Mutations in a minibinder against a Psychrobacter DUF1877 protein

The target was a DUF1877 domain-containing protein from Psychrobacter.

Target sequence: MSIALGFCTVSNAQLESIISGEIDLHEMRANNDNQYENVIQASFEFYTLEVMDVLGSGEYPISNVLFLANQDTELYEEYEGVLYDNDVVAQIFSDFKETDLDDVIADMGYADDEALLELFKDVQKLFEFADEKDMQVIGFTV

Starting binder sequence: QLEEAIERVAKAFDRFLQSLERRANAARNDDDDDADDDDANKRPQNAYGFVSRIFAKLLIHLIEAERERRRARRARR

Structure prediction before any mutation:
């Protein structure tokens, strides 16, 4: 078992329902039988320490995934989650477009690691989807 | 093995703290016409809490994983 930094898209209505307790975030993330619309997830899996290190350095535009996360929400107390609101989602999507992911994974010591590149692209696609759908993003650990 | 992994977590966290300090200093130096930066100043503090908790969880996980490996080795004897 490992600690993984992960992300989940959330509509404004879904977020309100999570905060009110009408929806359990863990149930929404499981999304059995696709019962929740437009819910997608991505995670850095067992690369999380190395990702935290490279993004924590602050050298890349996508480091904002760490520096713009907002824990001052009701999500922090109940789920240990952070929020990326609509404006932050748009900013992070823009930051991905300005970041050379090959440079990032090379600085991590994983040059040409296709699996790691795919994880970064999955996170990029998640923020792109959220921006296109005018959704927010919840960040968490698993 | 465990000591090296703990050192990697500690070094990564130290690099994060240095970056957080640089970002805070840069915001102060460039902030001559920002009317609405209270949220920006709080975001580095939010980043600290969120990130420090992740590093703490990674460290705890490393320790617990070593305990599980020791238990598994004993069970095979």
């Amino acid at each position: 078992m490992s600690i993984a930094l992960g992300f989940c898209t959330v509509s404004n209505a879904q977020l309100e329902s999570i905060i009110s307790g009408e929806i359990d975030l863990h149930e929404m993330r499981a999304n059995n039988d696709n019962q929740y619309e437009n819910v997608i997830q991505a995670s850095f899996e067992f690369y999380t320490l190395e990702v935290m290190d490279v993004l924590g350095s602050g050298e890349y535009p996508i480091s904002n995934v760490l520096f713009l996360a907002n824990q001052d929400t009701e999500l922090y107390e109940e789920y240990e989650g952070v929020l990326y609101d609509n404006d932050v989602v748009a900013q992070i999507f823009s930051d991905f477009k300005e970041t050379d992911l090959d440079d990032v994974i090379a600085d991590m010591g994983y040059a040409d690691d296709e699996a790691l590149l795919e994880l970064f692209k999955d996170v990029q696609k998640l923020f792109e989807f959220a921006d296109e759908k005018d959704m927010q993003v919840i960040g968490f650990t698993v | 093995q465990l000591e090296e992994a703990i050192e990697r977590v500690a070094k990564a966290f130290d690099r994060f703290l240095q970056s957080l300090e640089r970002r805070a200093n840069a915001a102060r130096n460039d902030d001559d016409d920002d009317a609405d930066d209270d949220d920006a100043n709080k975001r580095p503090q939010n980043a600290y809490g969120f990130v420090s908790r992740i590093f703490a969880k990674l460290l705890i996980h490393l320790i617990e994983a070593e305990r599980e490996r020791r238990r598994a080795r004993r069970a095979r004897r």

Binding was never measured, and every structure and effect described here came from a computational prediction.

Trial 1 changed the starting binder, the first template, by S to T at position 19, R to P at 23, K to F at 57 and L to M at 58. The predicted effect was strongly negative. Binder R23 had hydrogen bonded to target N64 and rested against F67, and proline did neither. Binder F57 still touched target I3 but lacked lysine's salt bridge to E80 and hydrogen bond to T141. The other two positions kept their contacts, so the lost polar pairings and a proline within the first helix were the likelier causes.

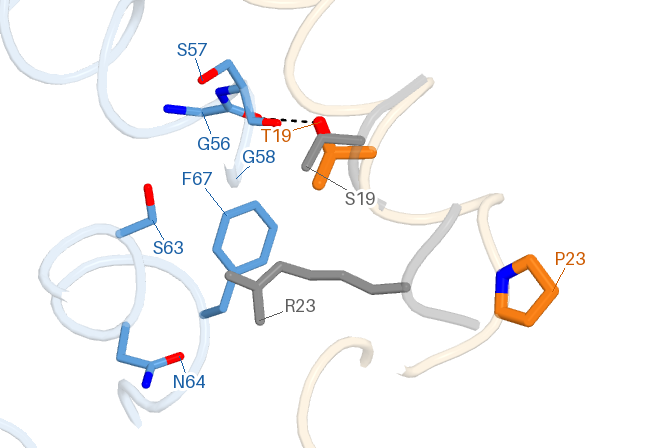
S to T at position 19 and R to P at 23 near target S57, N64 and F67, with old side chains gray, new ones orange and target residues blue. Each close-up shows one of several predicted models, with close polar atoms joined by dashes; only those that persist from model to model count as bonds in the text.

Trial 2 made F to Y at position 16, P to L at 44 and N to A at 46. The calculation favored this set, which became the template. Binder Y16 kept the ring's contacts and added a hydrogen bond to the backbone of target L66, while binder L44 reached target F67. Binder A46 exchanged a hydrogen bond to target N70 for packing along A69, N70 and Q71. Nearby, binder R43 gained a salt bridge to target D85. Removing proline may have helped the start of the second helix settle against the target, though no mutation was tested alone.

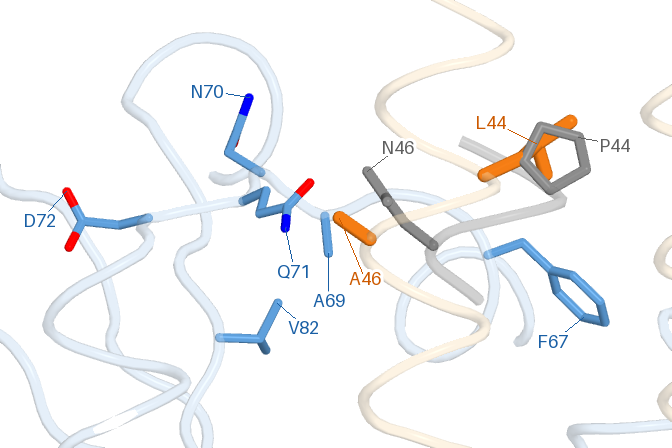
N to A at position 46 and P to L at 44, with target F67, A69, N70 and Q71.

Trial 3 combined A to L at position 12, L to P at 20 and I to R at 54. It was predicted to be severely damaging, and the binder could not be placed reliably. In the template, binder A12 lay against target D53, binder L20 against target F67, and binder I54 against target M52 and T141. Crowding, a broken helix and a charge in a packed site were all plausible causes.

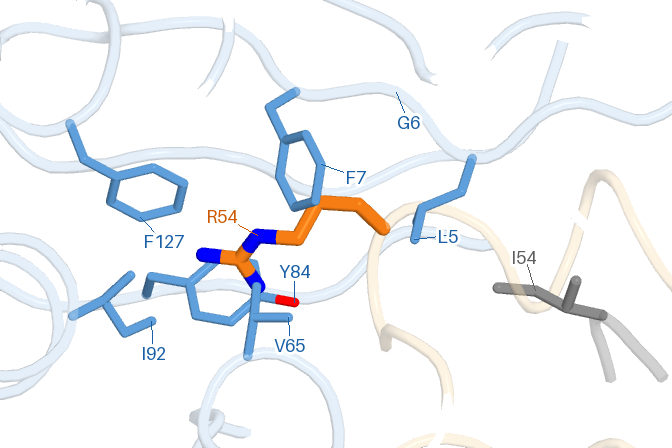
I to R at position 54, overlaid on the template's pose, with target L5, V65 and Y84.

Trial 4 introduced S to T at position 19, L to F at 44, F to E at 50 and F to I at 55. The calculation strongly disfavored it and gave no dependable complex. Binder F50 had nestled among target L5, G81, V82, G139 and F140. A carboxylate would probably be costly in those nonpolar surroundings, although the other mutations could have contributed.

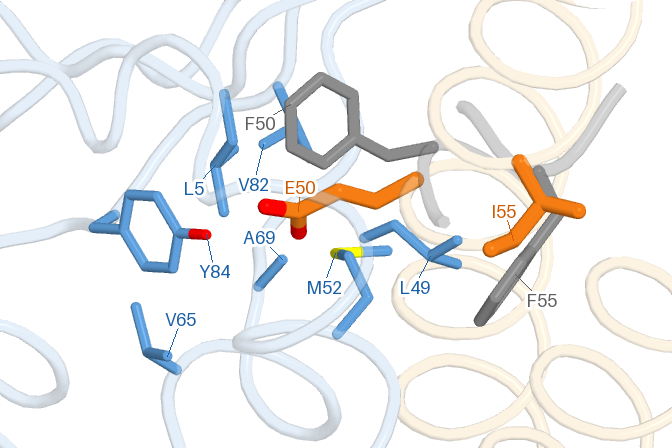
F to E at position 50 and F to I at 55, overlaid on the template's pose, with target L5, M52 and V82.

Trial 5 made R to E at position 8, L to K at 20, R to T at 43 and F to L at 55. The predicted effect was very negative, and the binding arrangement was uncertain. The two binder arginines had formed salt bridges with target E50 and D85, which neither replacement could make. Glutamate might also have repelled target E50, and lysine seemed a poor partner for the ring of target F67.

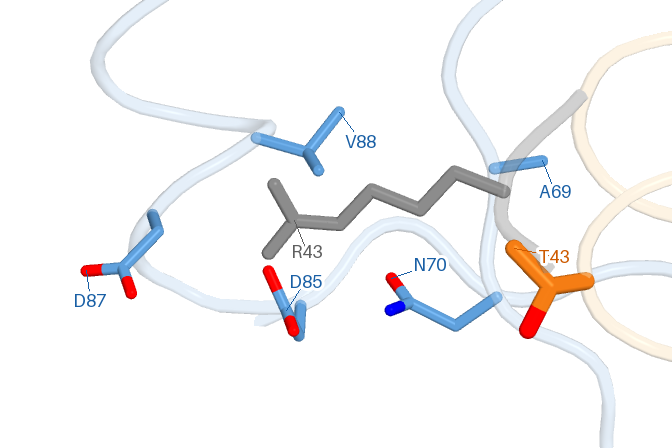
R to T at position 43, overlaid on the template's pose, with target A69, D85 and V88.

Trial 6 tested F to L at position 50, F to N at 55 and L to Y at 58. This set was heavily disfavored by the calculation, with no trustworthy placement of the binder. Binder F55 had touched target M52, and binder L58 had touched target I3 and L49. Altering both along with binder F50 probably spoiled the fit of the second helix's nonpolar face.

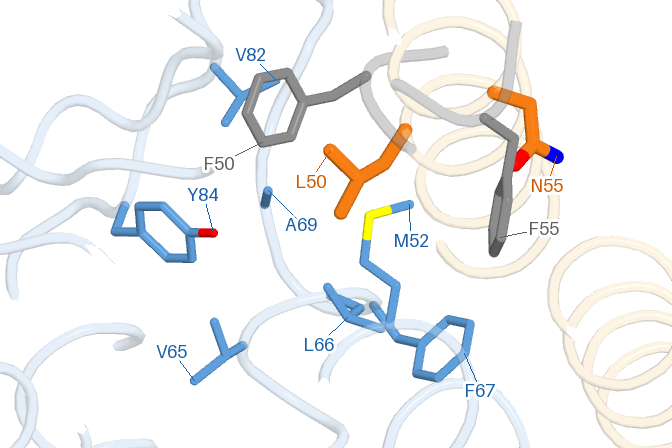
F to L at position 50 and F to N at 55, with target M52, L66 and V82.

Trial 7 brought together R to T at position 15, G to V at 49 and F to V at 50. It was predicted to be highly damaging. Binder T15 touched target S57 but gave up the salt bridge to D53, and binder V49 leaned on target Y76. Binder V50 reached only target Y76 and V82, leaving most of phenylalanine's partners behind. The emptier pocket and missing charge pair probably outweighed the new packing.

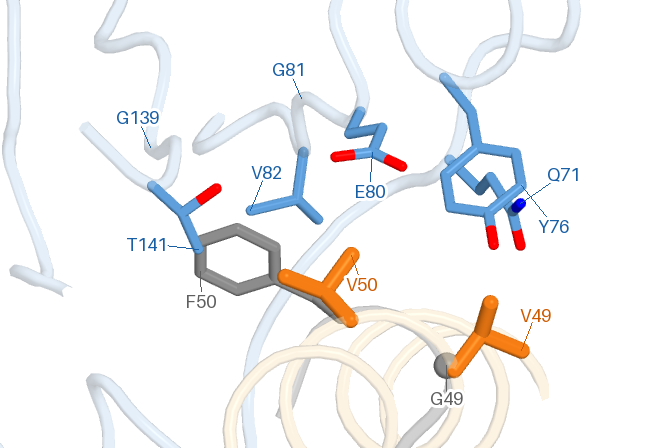
F to V at position 50 and G to V at 49, with target Y76, G81, V82 and G139.

Trial 8 made S to E at position 19, G to V at 49, L to M at 58 and A to E at 65. The predicted effect was positive, and this variant became the template. Binder E19 lost a hydrogen bond to the backbone of target S57 but lay along S57, G58 and F67. Binder V49 packed against target Y76, which glycine had only grazed. Binder M58 added target M1 and T48 to leucine's partners, while binder E65 made no lasting contact. Broader packing may have explained the gain. Both V49 and M58 had appeared in disfavored binders, a reminder that a set's outcome need not apply to each member.

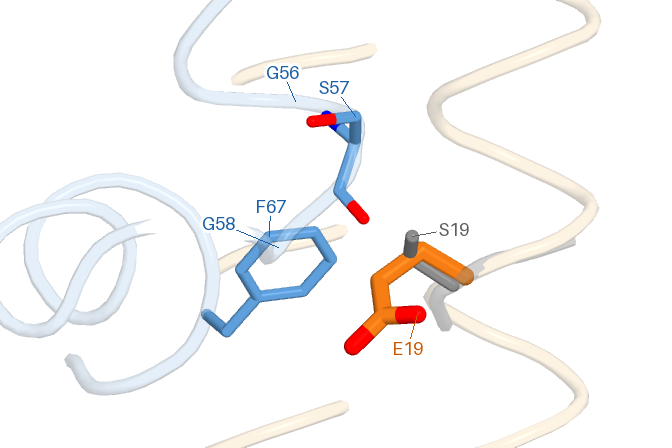
S to E at position 19, with target G56, S57, G58 and F67.

Trial 9 introduced R to K at position 15, R to Y at 28, N to R at 41 and L to I at 62. These were predicted to be tolerated, without a clear gain, so the template stayed. Binder K15 preserved the salt bridge to target D53, suggesting that either positive side chain could serve. Binder I62 still touched target M1, and the other two positions had no steady partner before or after.

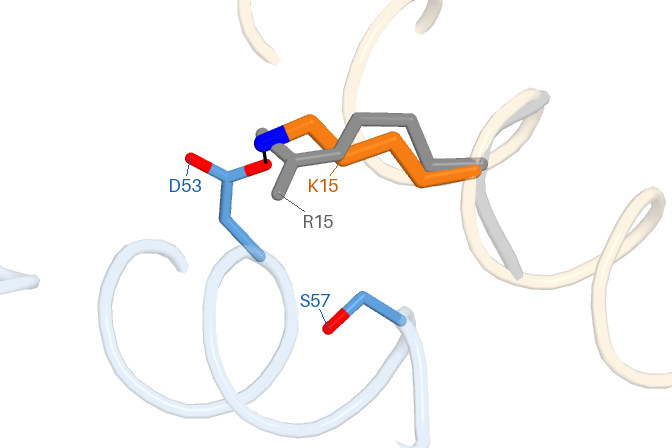
R to K at position 15, with target D53 and S57.

Trial 10 combined L to F at position 20, R to Q at 43 and L to I at 62. The predicted effect was about neutral, and the template was kept. Binder Q43 lost the salt bridge to target D85 but retained the backbone hydrogen bond with A69 and picked up L68. Binder F20 only brushed target F67, and binder I62 lost touch with target M1. The salt bridge thus appeared dispensable here, perhaps because new packing compensated.

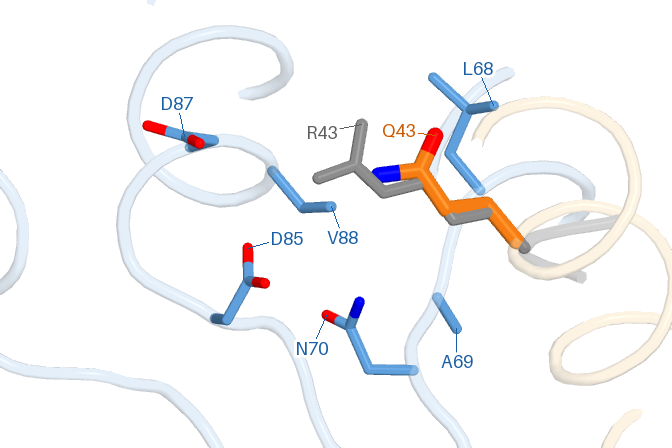
R to Q at position 43, with target L68, A69, D85 and V88.

Trial 11 tested R to K at position 8, A to T at 47 and F to V at 55. The calculation disfavored the result. Binder K8 kept the salt bridge to target E50. Binder T47 added hydrogen bonds to the backbone of target F67 and A69, but binder R43 lost its own backbone bond to that alanine. Binder V55 scarcely reached target M52. Lost aromatic packing, or displacement by the larger threonine, may have cost more than the new bonds supplied.

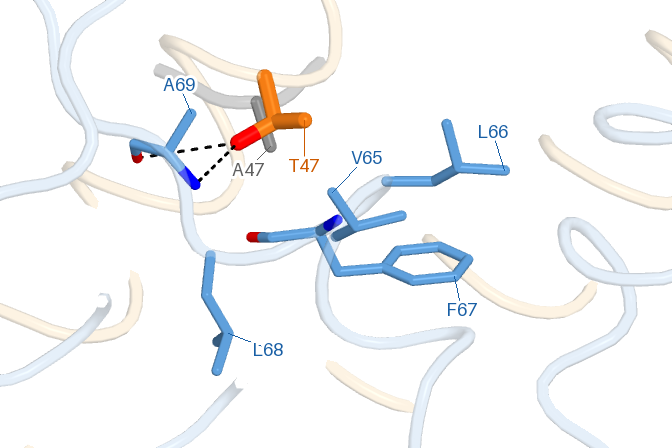
A to T at position 47, with target L66, F67, L68 and A69.

Trial 12 made E to S at position 19, L to N at 20, L to I at 44 and K to Q at 57. The calculation neither favored nor disfavored it, leaving the template in place. Binder S19 regained its hydrogen bond to the backbone of target S57. Binder N20 still met target F67, though binder I44 hardly did. Binder Q57 lost target I3 and T141 but held E80 through a hydrogen bond, which may have stood in for the salt bridge.

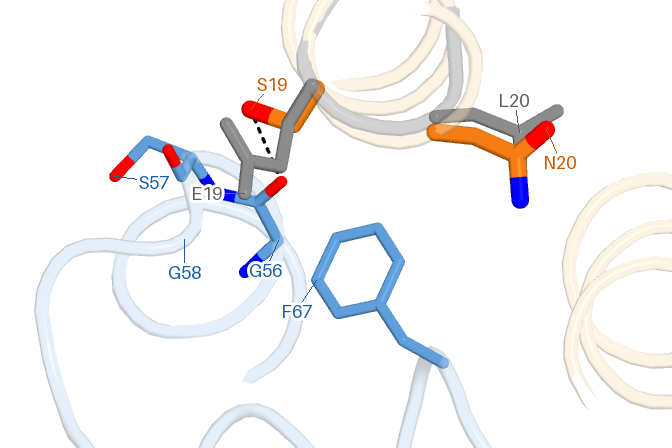
E to S at position 19 and L to N at 20, with target S57, G58 and F67.

Trial 13 introduced A to G at position 12, R to Y at 23, R to H at 43 and R to N at 53. Their predicted effect was negative. Binder Y23 kept arginine's contacts, but binder G12 nearly lost target D53, and binder H43 lost target D85 and V88. The short binder N53 hydrogen bonded to target E80 while giving up the bonds and packing with Y76. These losses, along with less positive charge facing an acidic target, probably added up.

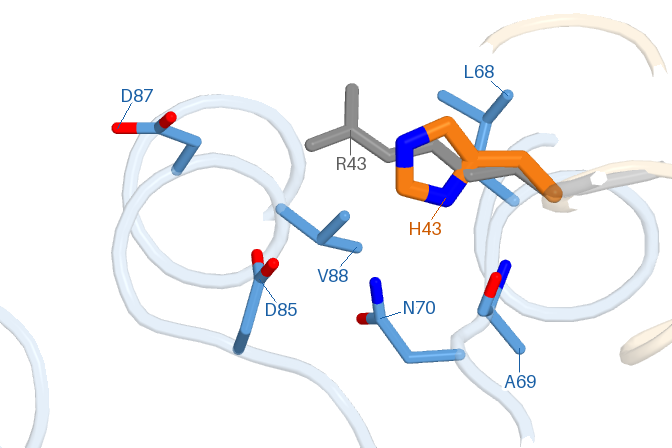
R to H at position 43, with target L68, A69, D85 and V88.

Trial 14 combined R to V at position 8, A to V at 46, F to T at 50 and H to F at 61. It was predicted to be damaging. Binder V8 could not pair with target E50, and binder F61 lost histidine's hydrogen bond to target S2. Binder V46 no longer touched target A69, and binder T50 retained only target V82. As in trial 7, a small side chain seemed unable to replace the ring at position 50, though other losses accompanied it.

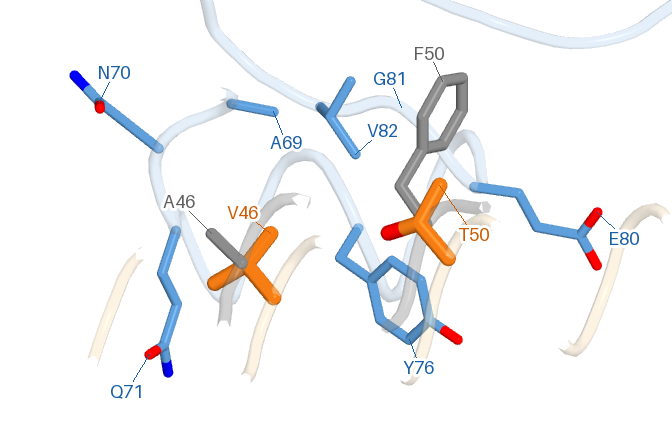
F to T at position 50 and A to V at 46, with target A69, N70, Q71 and V82.

Trial 15 tested E to K at position 19, L to I at 20 and A to G at 46. The calculation strongly disfavored this variant. Binder K19 and I20 kept the same partners, while binder G46 lost most of alanine's packing along target A69, N70 and Q71. The contacts did not explain so large a drop. Glycine may also have loosened the second helix.

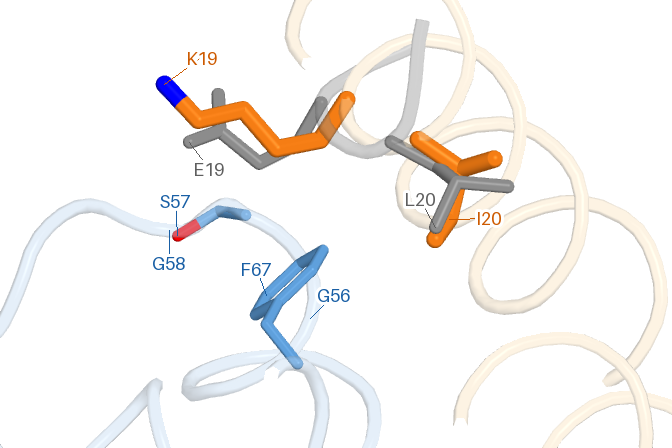
E to K at position 19 and L to I at 20, with target S57, G58 and F67.

Trial 16 made D to G at position 33, A to R at 72 and A to L at 75. The mutations were predicted to be tolerated but offered no clear advantage and were not kept. They lay in the binder's loop and at the far end of its second helix, without steady target contacts, which probably explained the neutral result.

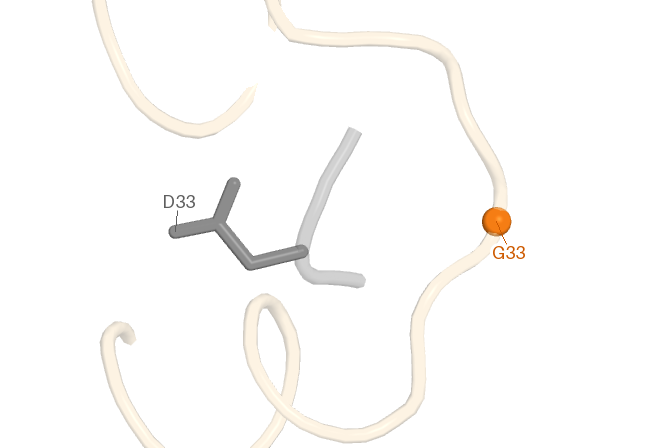
D to G at position 33, with the template overlaid on the variant's pose and no target residue near enough to draw.

The best design overall came from trial 8 and was favored over the start, with a confidently predicted interface. Its mutated residues were Y16, L44 and A46 from trial 2, and E19, V49, M58 and E65 from trial 8.

Final binder sequence: QLEEAIERVAKAFDRYLQELERRANAARNDDDDDADDDDANKRLQAAYVFVSRIFAKMLIHLIEEERERRRARRARR

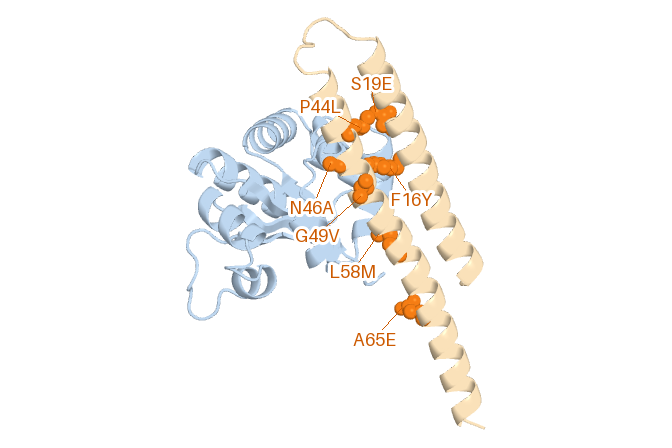
The final complex, with the target pale blue, the binder pale orange and side chains that differ from the start as orange spheres.

Taken together, the predictions favored two helices presenting a nonpolar center with polar edges, although every preference was inferred from grouped mutations. On the second helix, binder F50 filled the site around target L5 and V82, and every set replacing it was disfavored. The same held for binder F55, which joined I54 against target M52. Binder V49 and M58 extended this surface toward target Y76 and I3, respectively. Around target F67, the favored binder had a hydrogen-bonding aromatic at 16, leucine at 44 and small alanines at 46 and 47.

At the edges, the predictions favored positive binder residues at 8 and 15, opposite target E50 and D53, and long hydrogen bond donors at binder positions 23, 53 and 57, facing target N64, Y76 and E80. Glutamine was tolerated at binder positions 43 and 57. The calculations argued against proline within the contact helices, glycine at 12 or 46, charge at 50 or 54, and smaller side chains at 50 or 55.